The target is 7-carboxy-7-deazaguanine synthase (QueE) from Hyperthermus butylicus.

Target sequence: MSRSARRKTSALNTVLRVVEVFASIQGEGPFTGTYSVFVRLAGCNLRCPFCDTRYAWSLEAGKPLGVEELVEEIARYEPSLVVITGGEPLLQRHPLNSLVEGLESLGLRVQLETNGILPAPARDEQLWRVYHVVSPKDVPVRVPGAKLHPSWVDYARATGRAWFKFLVANEQHVREVAEYVAKLGIPRSRVYIMPLTPEKLDMKELLELHSRIASLAVKWRLNFSPRLHLLVQLP

Starting minibinder sequence: SPEDVIEEIDETLEEVFELVAKAHEAERVGKLEKAERYQREALELMRKAAELARRIGHEELEREIRGYIEQIERLIEIIRKARR

All structures and binding outcomes here are computed predictions, not measurements.

## Candidate 1: V29A

Is the V29A variant a stronger or weaker binder than the starting design? Slightly weaker, the prediction says. Position 29 lies in the binder's first helix, where neither valine nor the smaller alanine keeps a steady hold on the target. The binder settles into a different pose, but no contact at this position explains the dip. The starting design stays.

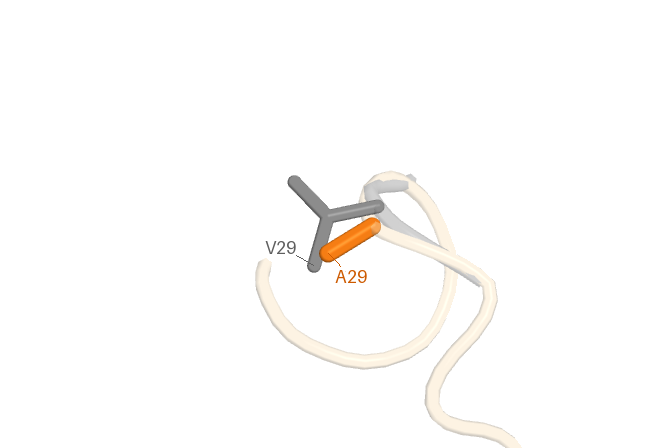
V29A, with the earlier binder overlaid on the new pose, the old side chain gray and the new one orange; target residues, blue in close-ups, are too distant to appear. Only one of the repeated predictions is pictured each time, with dashes for its possible hydrogen bonds; some don't hold up in repeat predictions, and the text doesn't count them.

## Candidate 2: E70N

Would the E70N variant be preferred over the starting design for engaging the target? No, neither is predicted to bind better. The swap removes a negative charge from the binder's third helix, but neither side chain makes a lasting target contact, which may be why it matters so little. Elsewhere, binder H24 and L32 pick up target L91 and L12 respectively, while binder Q71 loses target L59. The swap is not kept.

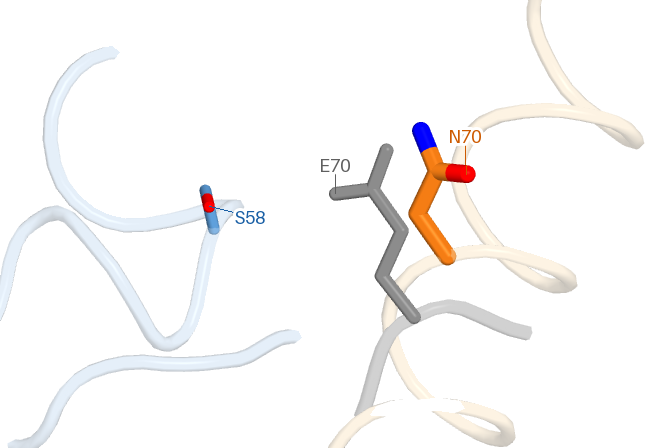
E70N, shown with target S58.

## Candidate 3: V29R

Does the V29R variant bind the target less or more avidly than the starting design? More avidly, as modelled. Like valine, arginine has no consistent partner in this structure. Binder H24 also loses its backbone hydrogen bond to target H94, and binder I78 leaves target L12, so the contacts do not explain the gain. One possibility is that a positive charge suits the target's acidic D124 and E125, which neighbouring binder R28 meets in the starting design. V29R is carried forward.

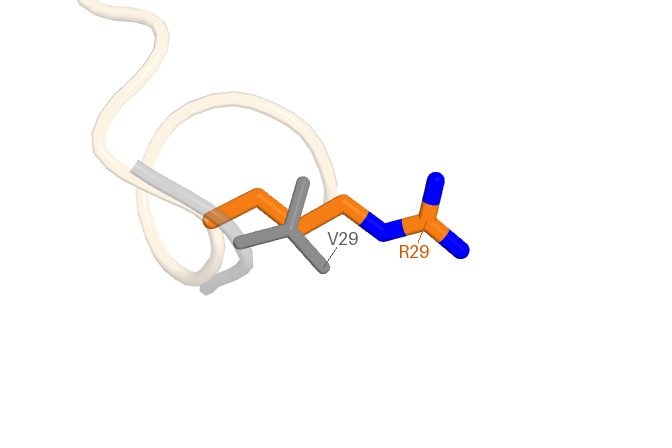
V29R, with no target residue near enough to draw.

## Candidate 4: H24M

Suppose H24M is introduced: what happens to binding? Predicted binding decreases sharply from that of the best design so far. Histidine, in the first helix, rests against target L91 and R93. With methionine, the binder cannot be placed reliably. A flexible chain may be a poor substitute for the flat ring, though so uncertain a structure cannot confirm this. The swap is dropped.

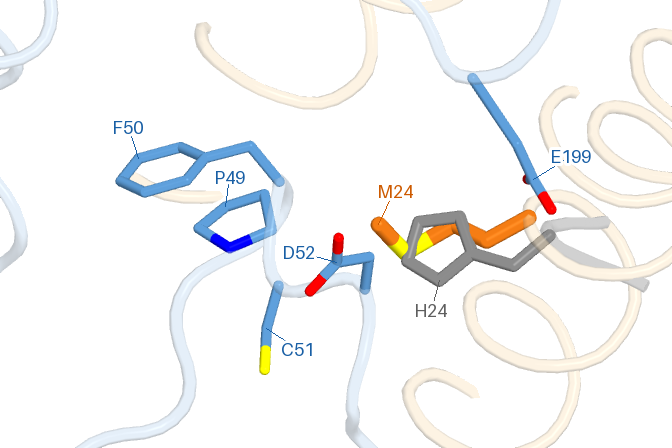
H24M, with the earlier binder overlaid on the new pose and target P49, F50, C51, D52 and E199 drawn.

## Candidate 5: H24I

What is the likely effect of H24I? A large loss in predicted binding against the best design so far. The histidine that touches target L91 and R93 gives way to a hydrophobic side chain that branches next to the backbone, and no dependable binding arrangement emerges. That shape may fit poorly in the interface as it stands. Histidine remains.

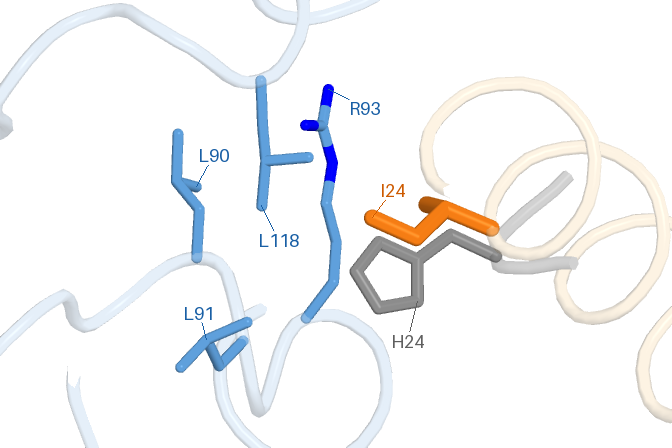
H24I, shown with target L90, L91, R93 and L118.

## Candidate 6: H24L

Would the H24L variant outcompete the best design so far for the target? Yes, it is predicted to. Leucine keeps the contact with target L91 and trades R93 for L118, so it lies against two target leucines. Since methionine and isoleucine fare badly in the same background, the gain probably reflects shape as well as hydrophobicity.

In the third helix, the backbone of binder G67 gains a hydrogen bond to target R47, while binder Y68 loses one to the backbone of target N45. H24L is kept alongside V29R.

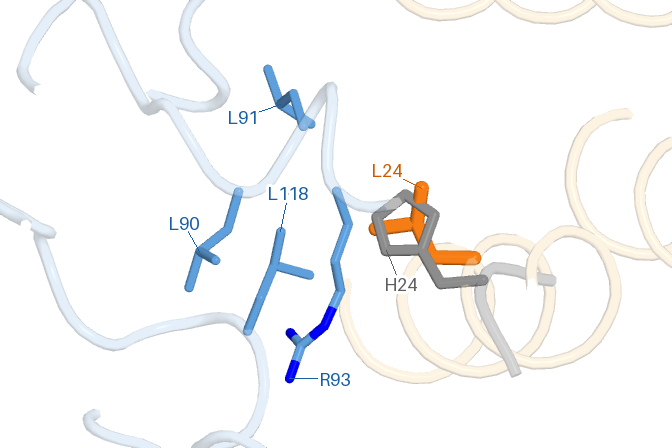
H24L, shown with target L90, L91, R93 and L118.

## Candidate 7: Y68S

Is the Y68S variant a stronger or weaker binder than the best design so far? Far weaker, by prediction. The tyrosine extends from the third helix to lie against N45 in a target loop. With serine, the binder finds no convincing position on the target. Serine retains a hydroxyl but lacks the ring's reach and surface, which suggests that this site needs them. Y68 stays.

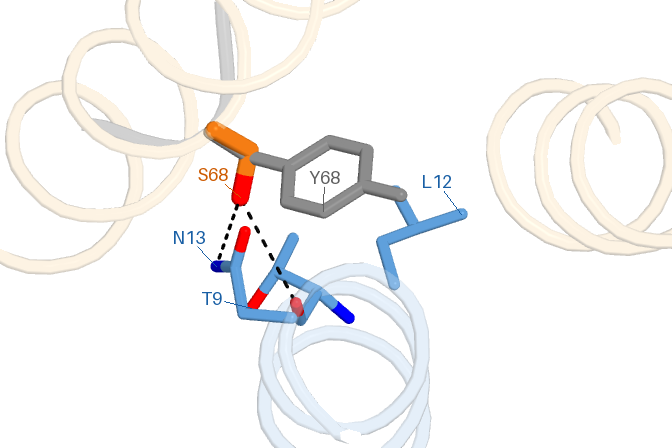
Y68S, with the earlier binder overlaid on the new pose and target T9, L12 and N13 drawn.

## Candidate 8: G67H+I78E

Would the G67H+I78E variant be preferred for engaging the target? No, the best design so far is expected to bind far better. Both swaps fall in the third helix, where the backbone of binder G67 hydrogen-bonds to target R47 and binder I78 only grazes target L12, R17 and L59. Afterwards, the complex is too uncertain to read. Histidine might crowd the close approach that glycine allows, or glutamate might sit badly near the leucines, but the effects cannot be separated. Neither swap is kept.

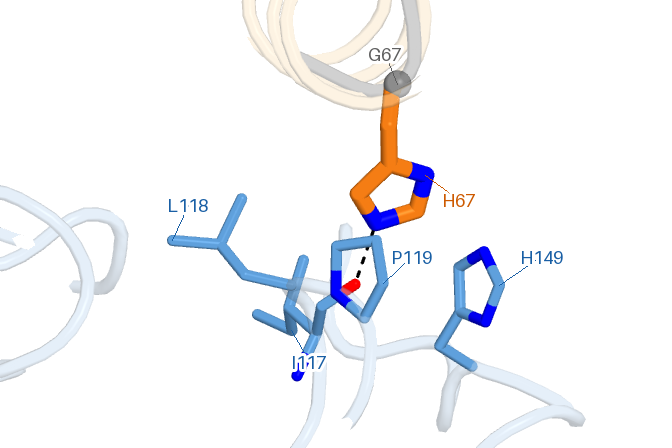
G67H, with the earlier binder overlaid on the new pose and target I117, L118, P119 and H149 drawn.

## Candidate 9: Q71T

Does the Q71T variant bind less or more avidly than the best design so far? Far more avidly, according to the prediction. Glutamine, in the third helix, leans on target G43 and L59. Threonine instead hydrogen-bonds to target R47 and to the backbone of target C44. Its short side chain holds a hydroxyl close to the helix, which plausibly anchors this target loop with little flexibility to give up.

Elsewhere, binder R28 gains a salt bridge with target E125, and binder D10 loses its hydrogen bond to the backbone of target G145. Q71T joins V29R and H24L.

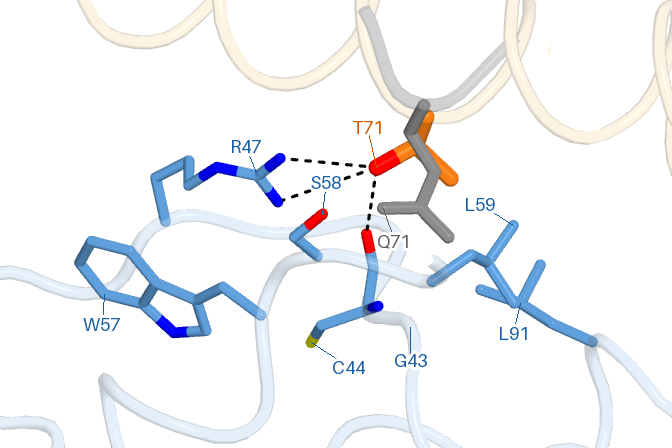
Q71T, shown with target G43, C44, R47, W57, S58, L59 and L91.

## Candidate 10: Y68W

If Y68W goes into the best design so far, what happens to binding? Computed binding decreases. Tyrosine now lies along target N45, L46 and R47 and hydrogen-bonds to the backbone of target P144. Tryptophan touches target C44, N45 and L91 and lacks that bond. Together with Y68S, this suggests that the site favors a ring of tyrosine's size tipped with a hydroxyl.

The first helix changes partners too. It gains hydrogen bonds to target G145 and H149, but binder D10 and E14 lose their salt bridges with target R142 and K147. Tyrosine is retained.

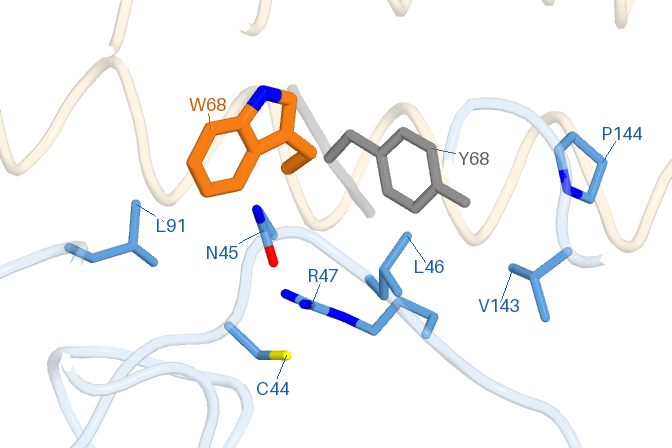
Y68W, shown with target C44, N45, L46, R47, L91, V143 and P144.

## Candidate 11: E64Y

What is the likely effect of E64Y? No real change in predicted binding from the best design so far. Glutamate, in the third helix, touches target P144. Tyrosine keeps that contact, spreads across target R47, C48, P49 and V143, and hydrogen-bonds to the R47 backbone. Meanwhile, binder R74 comes close to the similarly charged target R17, which might offset the added packing. A broader footprint need not mean a better design, and the swap is left out.

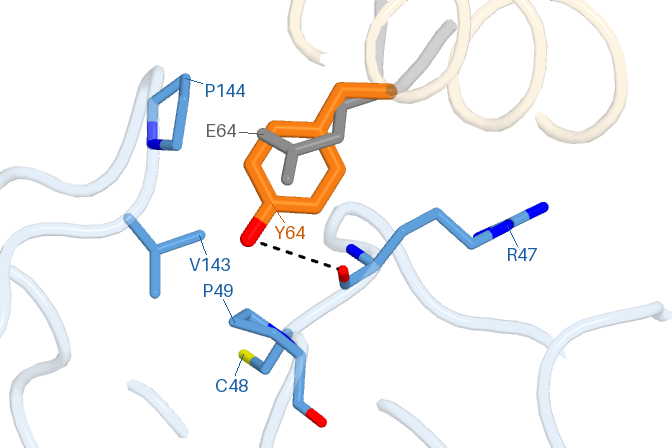
E64Y, shown with target R47, C48, P49, V143 and P144.

## Candidate 12: L24I

Would the L24I variant outcompete the best design so far? Plausibly not; they look evenly matched in the prediction. Isoleucine keeps leucine's contacts with target L91 and L118 and adds R93. Further along the first helix, binder E14 switches its salt bridge from target K147 to R142.

This design differs from the poorly faring candidate 5 only by Q71T, so the threonine's hydrogen bonds may make the interface more tolerant of shape at position 24. Leucine stays.

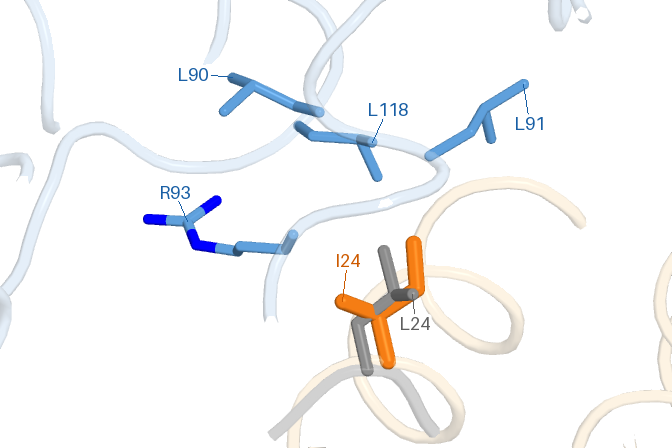
L24I, shown with target L90, L91, R93 and L118.

## Candidate 13: L32Y+R74N

Is the L32Y+R74N variant a stronger or weaker binder than the best design so far? It is predicted to be much weaker. Binder L32, in the second helix, meets target L12. Binder R74, in the third, lies against target L59 and E60 and forms a salt bridge with the latter. With both swaps, no trustworthy complex emerges. Short, neutral asparagine cannot make that bridge, and tyrosine may be too bulky at position 32, but either or both could be responsible. Both are discarded.

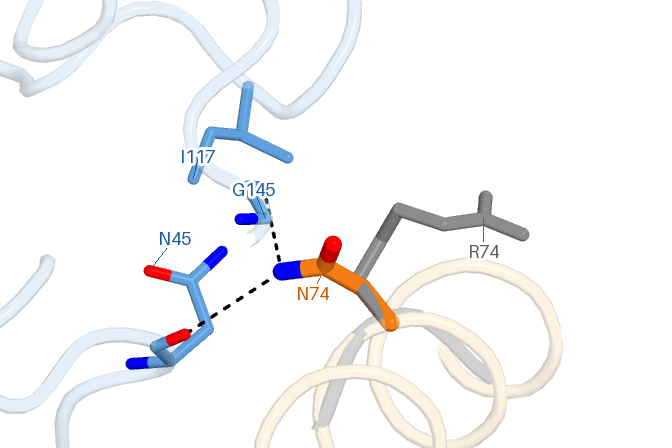
R74N, with the earlier binder overlaid on the new pose and target N45, I117 and G145 drawn.

## Candidate 14: F17W

Would the F17W variant be preferred over the best design so far? No, modelled binding is about the same. Phenylalanine, in the first helix, sits against target N45, I117 and G145, and tryptophan keeps N45 and I117. Binder D10 and E14 pick up target G145, while binder E27 and L32 lose target L12. The site seems to accept either aromatic ring without rewarding the larger one. F17 is retained.

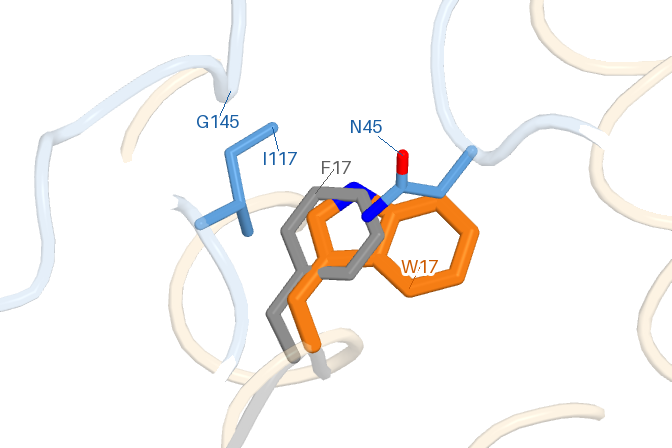
F17W, shown with target N45, I117 and G145.

## The resulting design

The best design overall is candidate 9, carrying V29R+H24L+Q71T. It is predicted to bind far better than the starting design, with a confidently modelled interface. In this complex, binder R29 forms a salt bridge with target D124, in keeping with the charge attraction suggested earlier.

Final sequence: SPEDVIEEIDETLEEVFELVAKALEAERRGKLEKAERYQREALELMRKAAELARRIGHEELEREIRGYIETIERLIEIIRKARR

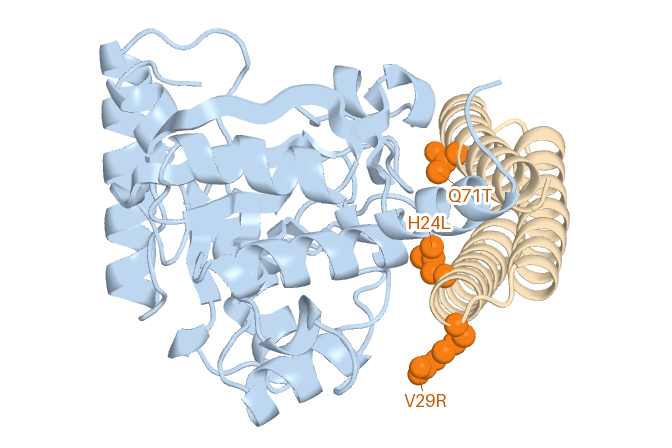
The whole final complex, with the target pale blue, the binder pale orange and the side chains that differ from the start as orange spheres.

## What this target wants from a binder

On the binder's third helix, the predictions favor threonine at 71 to hydrogen-bond with target C44 and R47, and tyrosine at 68 to cover target N45 to R47 and reach the P144 backbone. On the first helix, they favor leucine at 24 against target L91 and L118, with isoleucine comparable once T71 is present. Either phenylalanine or tryptophan serves at 17, and arginine at 29 joins binder R28 opposite the target's acidic D124 and E125 loop.

The predictions disfavor serine or tryptophan at binder position 68, methionine or isoleucine at 24 alongside Q71, and, slightly, alanine at 29. They also support keeping binder G67, I78, L32 and R74, although that evidence comes only from paired swaps. Asparagine at 70 and the wider reach of tyrosine at 64 bring no predicted advantage.